# Substitutions in a nanobody designed against a RidA family protein

The target is a RidA family protein from Actinomadura sp.

Target sequence: MAAEIIRINPESLHETPGYHHITVAEAGRTAHLAGQCPLDRSGSLVGPGSIEAQVDQVVENALAALAAVEARPQDVVRSVIYVRSDDREDLSTAWSRLTASDLGPAFTSASTLLGVAQLGFPGQLVEVDLTAALPG

Starting nanobody, numbered sequentially along the chain: EVQLLESGGGLVQPGGSLRLSCAASGRTGSINAMAWFRQAPGKERELVSEIGWMGDTNYADSVKGRFTISRDNSKNTLYLQMNSLKPEDTAVYYCNARTVKGADFIDYWGQGTLVTVSS

Predicted structure:
Amino acid sequence: MAAEIIRINPESLHETPGYHHITVAEAGRTAHLAGQCPLDRSGSLVGPGSIEAQVDQVVENALAALAAVEARPQDVVRSVIYVRSDDREDLSTAWSRLTASDLGPAFTSASTLLGVAQLGFPGQLVEVDLTAALPG
Amino acid sequence: EVQLLESGGGLVQPGGSLRLSCAASGRTGSINAMAWFRQAPGKERELVSEIGWMGDTNYADSVKGRFTISRDNSKNTLYLQMNSLKPEDTAVYYCNARTVKGADFIDYWGQGTLVTVSS
């Protein structure tokens, strides 16, 4: 059975362009994914200097991690997106690329988008942290 | 539940300019991205330019430096400023809005506006 997830935008809050203010899941199993980084299977950075190329690798990795627990992108209830940049346009680029990807339904969940000074791996520009509700 | 209405097409000489407009109405707060596509006779519809919710832009190589996409959020209107027009820009231009419904992205399309570039 698919997990039942309710997406809510209260009328008292601003309209949102894709994400929802609130995601509610029934009590049950929850998958907490580690932040997904733009590394290939060997641990090498993919797409140095390119937010878009790094997003593509993060998408591939996040889809693989979700599949390992039999979760779909629409089962994601919470996402946090980190972009190493102080330029708002870089955040825009990452968001647009993520929402247009096969991982896009994950970003209809309660989502946070942040620019940060640094990420953990050398050359890393993007990291995506997801939480999914699993079917009972 | 989003309606898109294009305007501004017409006949123009090579080297001229046109400004296309696309008025969005309905549940416009759910729009994730907007774009212009075009379709020339006998060809497939192709992306011309897109603009994300936060203003990031992307352009087809064939129009870079000549076309500028912009959005006026106060009027829910998308624009395409087309300069240095060439005969190969002749096409029907379509406005597109990608919206969110639940966990799904839904595309809405306008009816199109014809741009003809000829002497």

All structures and outcomes described here are computed, and none has been measured in an experiment.

1. Problem: The starting nanobody is the first reference. What happens when its CDR2 receives W53F and D56G together? Solution: Predicted affinity decreases sharply. In the reference, binder W53 rests against target loop residue P17, while binder D56 hydrogen-bonds to the target's helical S92 and S96 and touches S92 and T93. The new design cannot be placed reliably on the target. A smaller ring and a lost carboxylate could each contribute, and the pair does not separate them. The reference stays.

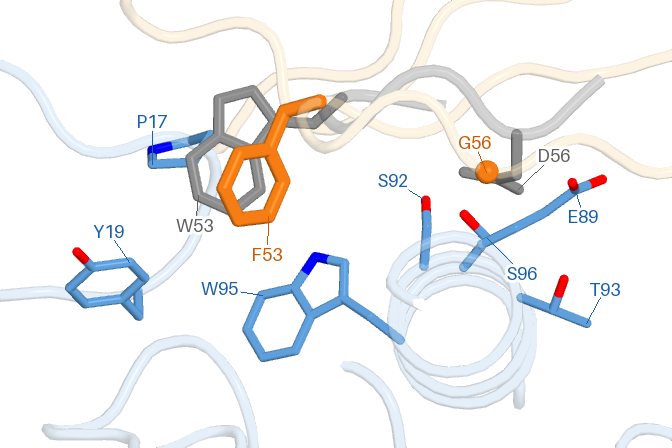
W53F and D56G near target P17, S92, T93 and S96, with old side chains in gray, new ones in orange and target residues in blue. Each close-up shows one of several predicted models, with close polar atoms joined by dashes; the text follows the consensus of the predictions, so the two can differ.

2. Problem: How does A103S in CDR3 compare with the reference? Solution: The substitution is predicted to be harmless, with no clear gain. Binder A103 lies against target Q74, whereas serine only grazes the target's R7, Q74, P105 and T108. The added hydroxyl finds no steady hydrogen-bond partner, which may be why it changes so little. A103 is retained.

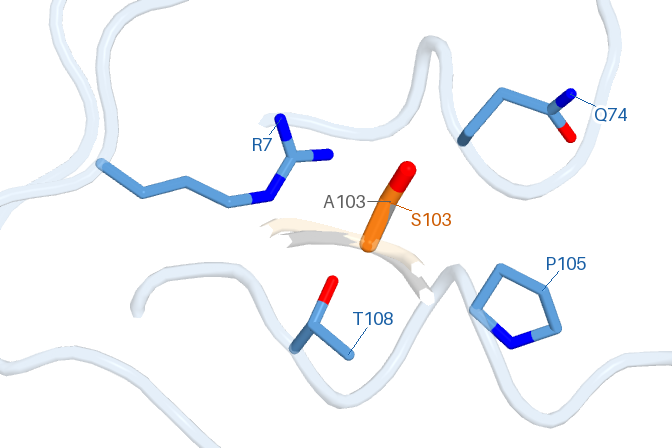
A103S beside target R7, Q74, P105 and T108.

3. Problem: What does D56S do in CDR2? Solution: The modelled interaction gets weaker, and the binding position becomes uncertain. Serine can form hydrogen bonds, but it is shorter than aspartate and uncharged. It probably cannot bridge the target's S92 and S96, a helical turn apart, as the aspartate does. The reference keeps D56.

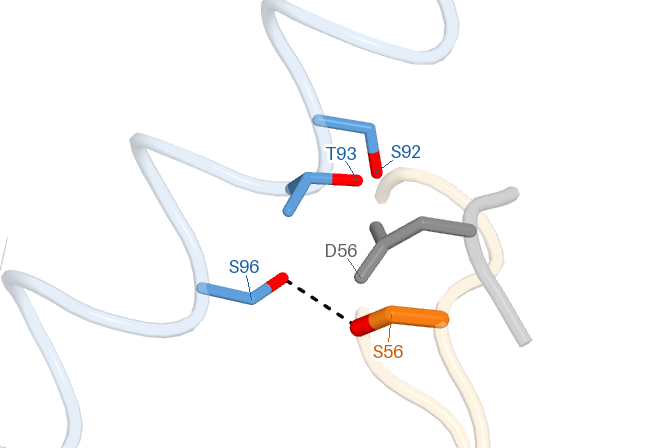
D56S with target S92, T93 and S96.

4. Problem: How does the nanobody fare with D56E at the same position? Solution: This substitution is predicted to be very harmful, leaving no dependable model of the complex. Glutamate preserves the charge but carries it one methylene farther out. The hydrogen bonds to target S92 and S96 therefore seem to need aspartate's particular reach, and charge alone is not enough. The reference is unchanged.

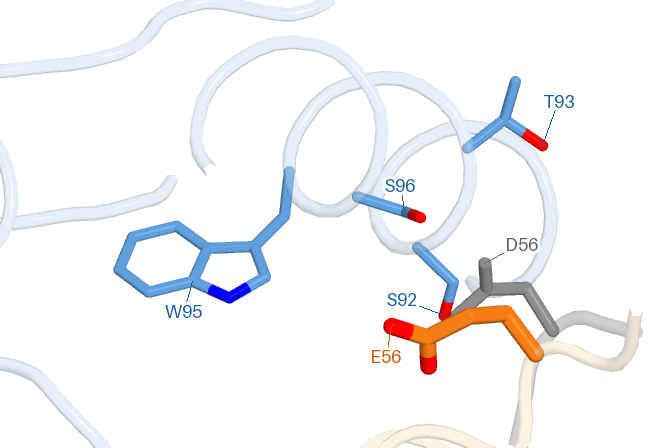
D56E with target S92, T93, W95 and S96.

5. Problem: What follows from M54F, also in CDR2? Solution: Predicted affinity increases. Binder M54 touches target S92 and makes a backbone hydrogen bond to target R88. F54 gives up that bond but nestles against the target's P17, S92 and W95. Elsewhere, binder R98 gains a hydrogen bond to the backbone of target T99, and binder F105 gains contact with target P105. A rigid aromatic ring plausibly suits the nonpolar faces of proline and tryptophan better than a flexible methionine does. This design becomes the reference.

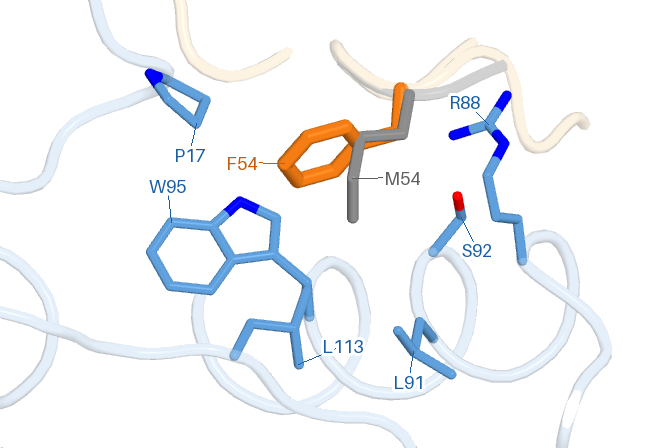
M54F among target P17, R88, L91, S92, W95 and L113.

6. Problem: With F54 in place, what is the effect of W53M next door? Solution: The modelled interaction gets much weaker, and the nanobody has no well-defined position on the target. Methionine is hydrophobic, but it lacks the broad, flat surface that tryptophan presents to target P17. That shape is probably part of what the contact needs. W53 stays.

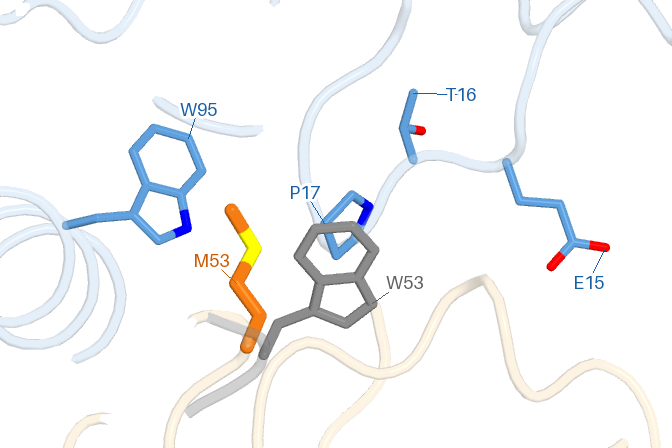
W53M near target E15, T16, P17 and W95.

7. Problem: How does V100L in CDR3 affect the design? Solution: Predicted affinity decreases by a large margin. Binder V100 sits against the target's loop residue G18 and helix residue T108, while the leucine design yields no trustworthy arrangement. Leucine is longer and branches farther from the backbone, so it may not fit the space that valine occupies. V100 is kept.

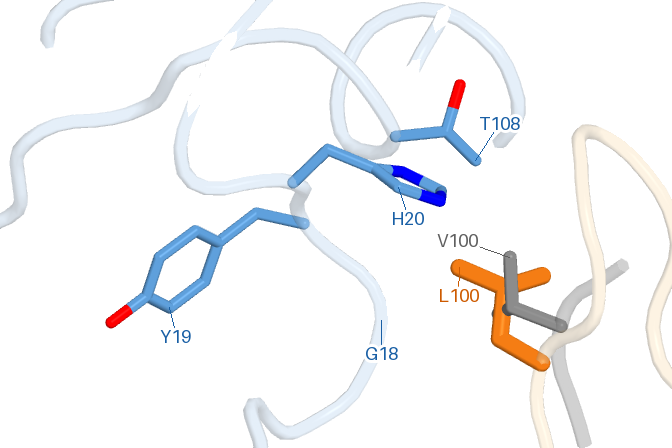
V100L beside target G18, Y19, H20 and T108.

8. Problem: What do V100N and G102N do together in CDR3? Solution: The pair is predicted to be very harmful, and the complex cannot be modelled with confidence. A polar amide replaces the valine that meets target G18 and T108. Another replaces a glycine that only skims target R7, H20 and T108. Lost nonpolar contact, crowding or a changed loop shape could be responsible, so neither substitution can be singled out. Both are dropped.

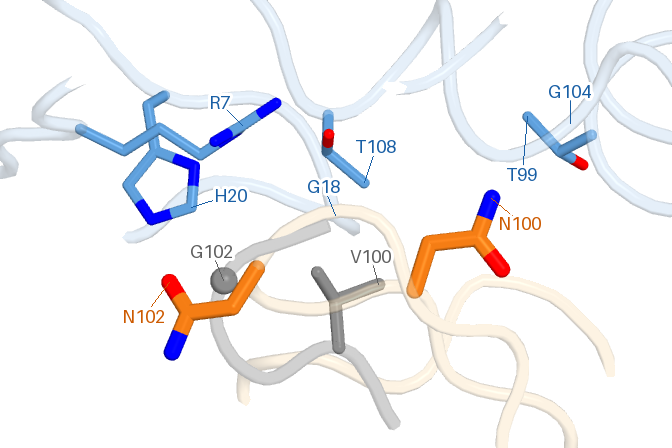
V100N and G102N near target R7, G18, H20 and T108.

9. Problem: What comes of combining S30G in CDR1 with F105Y in CDR3? Solution: The modelled interaction gets stronger. Binder S30 has no lasting contact with the target, but G30 forms a backbone-to-backbone hydrogen bond with target T16, perhaps because glycine lets the loop bend closer. Binder Y105 keeps the phenylalanine's contacts with target T99, G104, P105 and T108 and adds a hydrogen bond to the G104 backbone, as its new hydroxyl would allow. Either substitution or both may supply the gain. Both enter the reference.

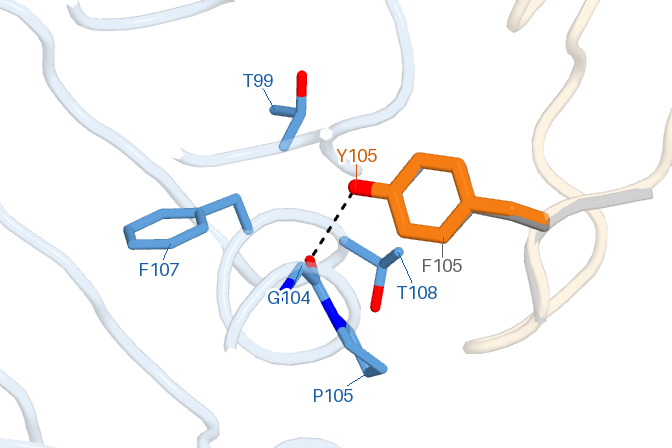
F105Y against target T99, G104, P105, F107 and T108.

10. Problem: What is the result of F54Q in CDR2? Solution: Predicted affinity decreases steeply, and the placement of the nanobody becomes unreliable. Glutamine puts a flexible, polar side chain where the ring meets target P17, S92 and W95. Together with the methionine comparison, this suggests that the patch favors a broad nonpolar surface. The reference keeps F54.

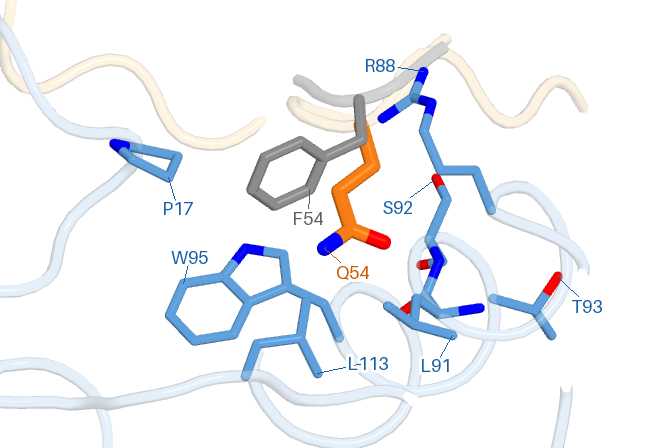
F54Q, laid onto the earlier design's pose, among target P17, R88, S92, W95 and L113.

11. Problem: How does I106V in CDR3 compare? Solution: Predicted affinity is essentially unchanged. Neither isoleucine nor valine makes steady contact with the target here, so removing a methyl group presumably leaves the interface undisturbed. The reference retains I106.

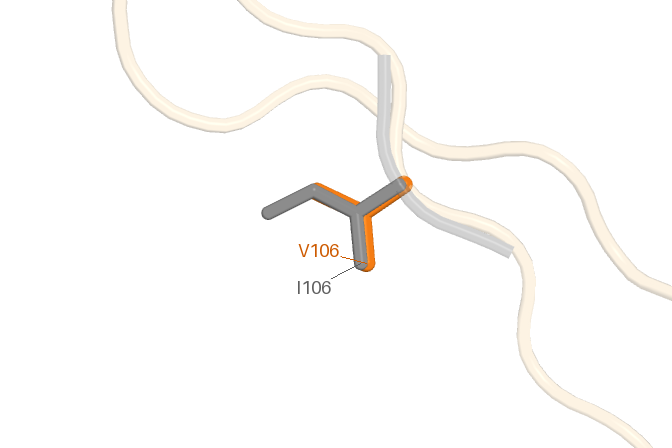
I106V, with no target residue close enough to be drawn.

12. Problem: What does G29N do in CDR1? Solution: It is predicted to be helpful. Binder G29 only brushes target E15 and T16, whereas asparagine lies against E15 and hydrogen-bonds to the backbone of T16. A short polar side chain seems well matched to this loop, whose backbone offers hydrogen-bond partners. The design with N29 becomes the reference.

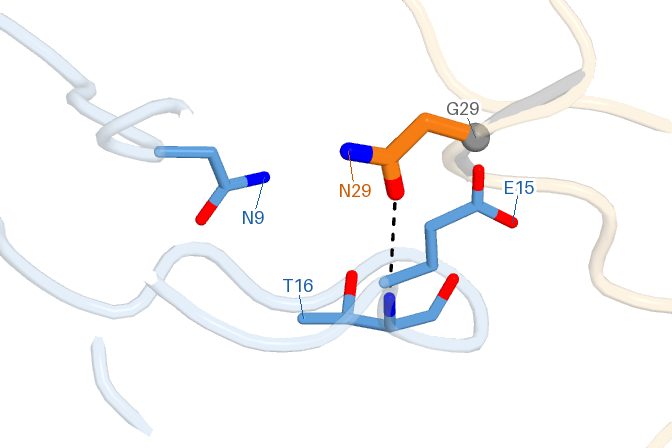
G29N beside target N9, E15 and T16.

13. Problem: What happens with G102Y in CDR3? Solution: The modelled interaction gets weaker. Where glycine merely skims target R7, H20 and T108, tyrosine leans on the strand residue R7 and hydrogen-bonds to the backbone of target I5. These added contacts do not explain the loss. One possibility is that CDR3 relies on glycine's flexibility or small size. G102 stays.

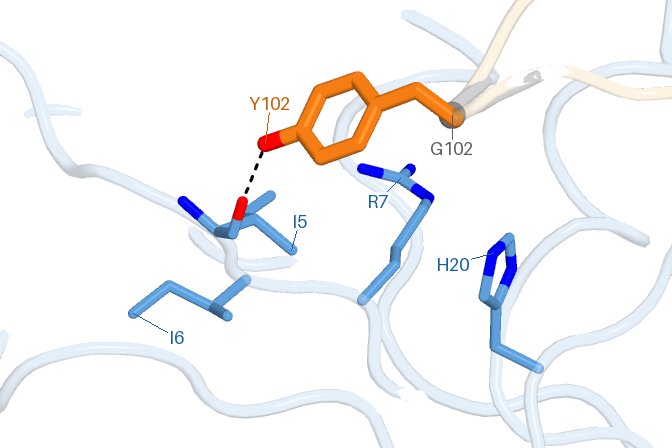
G102Y near target I5, I6, R7 and H20.

14. Problem: How does the design respond to D56E in CDR2 together with G102V in CDR3? Solution: Predicted affinity decreases greatly, and no reliable bound arrangement emerges. The pair alters the aspartate that bonds to target S92 and S96 and adds bulk near target R7, H20 and T108. D56E alone was very harmful in design 4 and could account for this result, so the effect of G102V remains unknown. Neither is carried forward.

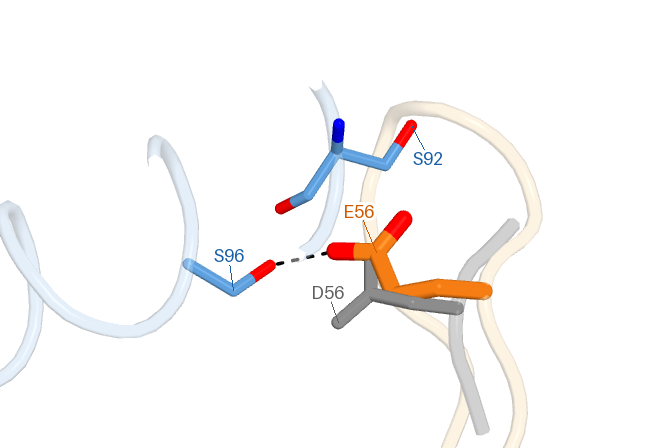
D56E with target S92 and S96.

15. Problem: What is the effect of G52K in CDR2? Solution: The substitution is predicted to be harmful. Lysine presses against target S96, which glycine hardly reaches, and binder F54 gains contact with target L113. However, binder D56 loses its hydrogen bond to S96. The long side chain probably intrudes on that pairing and costs more than the new contacts return. The reference keeps G52.

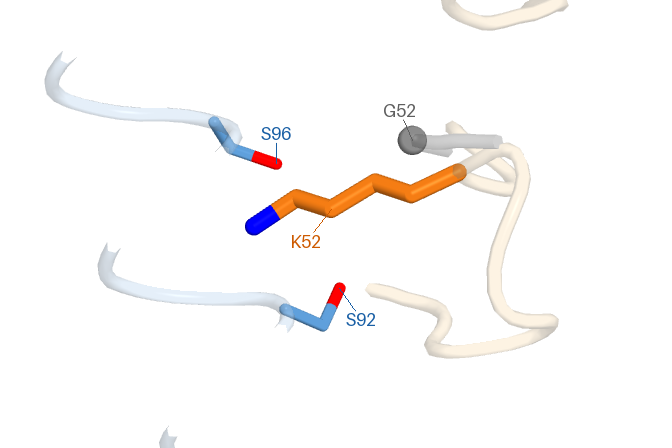
G52K beside target S92 and S96.

16. Problem: How does W53V in CDR2 fare? Solution: The modelled interaction gets far weaker. Valine still touches target P17, but binder N29 loses its hydrogen bond to the target's T16 backbone, and binder N32 loses its bond to the P17 backbone. This suggests that tryptophan's bulk also helps hold CDR1 in position against the target loop. W53 is retained.

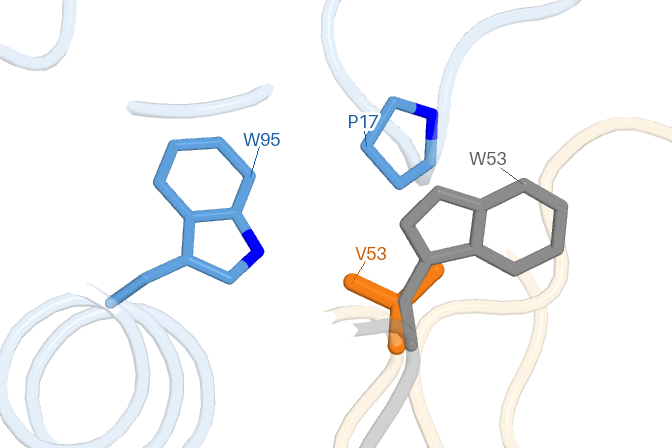
W53V with target P17 and W95.

17. Problem: What does W53L do at the same site? Solution: Predicted affinity decreases markedly, and the nanobody's position is again uncertain. Leucine is larger than valine but, like methionine, is smaller than tryptophan and has no flat ring to lay against target P17. Hydrophobicity alone appears insufficient here. The reference stands.

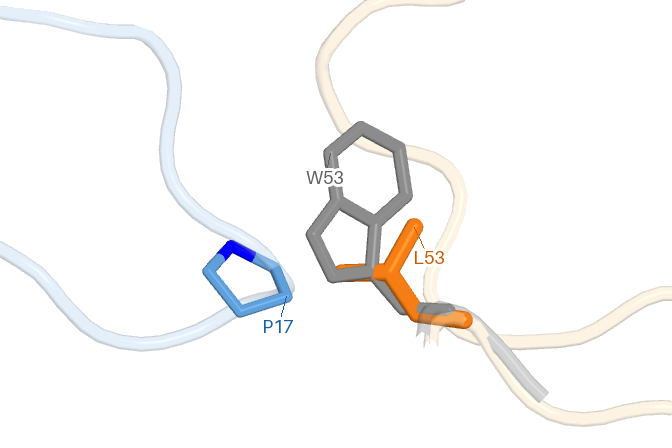
W53L beside target P17.

The best design overall is design 12, which carries G29N, S30G, M54F and F105Y. Its predicted affinity is far higher than that of the starting nanobody, although confidence in the modelled interface is only moderate.

Final sequence: EVQLLESGGGLVQPGGSLRLSCAASGRTNGINAMAWFRQAPGKERELVSEIGWFGDTNYADSVKGRFTISRDNSKNTLYLQMNSLKPEDTAVYYCNARTVKGADYIDYWGQGTLVTVSS

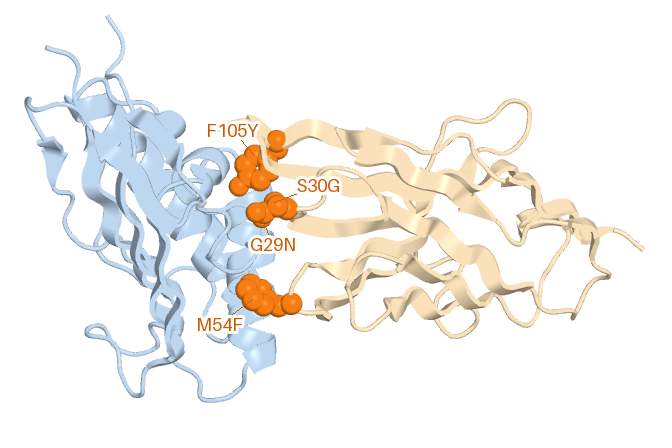
The whole final complex, with the target in pale blue, the binder in pale orange and the side chains that differ from the start as orange spheres.

Along the target loop from E15 to P17, the predictions favor backbone hydrogen bonds, made by the binder's short polar N29 and N32 and by the main chain of G30. N32 also bonds to target T99. Around target P17 and W95 they favor large aromatic side chains, with tryptophan at binder position 53 and phenylalanine at 54. The helical serines S92 and S96 of the target are best served by aspartate at binder position 56, with glycine at 52 leaving it room.

In CDR3, the predictions favor a compact valine at 100 against target G18 and T108, and glycine at 102. Binder R98 bonds to the backbone of target T99. An aromatic ring at binder position 105 covers target T99, G104, P105 and T108, and tyrosine there adds a hydrogen bond, though its benefit is seen only together with S30G. Binder positions 103 and 106 tolerate the small changes tried.

The predictions argue against smaller aliphatic side chains at binder position 53, glutamine at 54, a shorter or longer side chain at 56, leucine at 100, and bulky residues at 52 or 102, even when those residues add contacts of their own.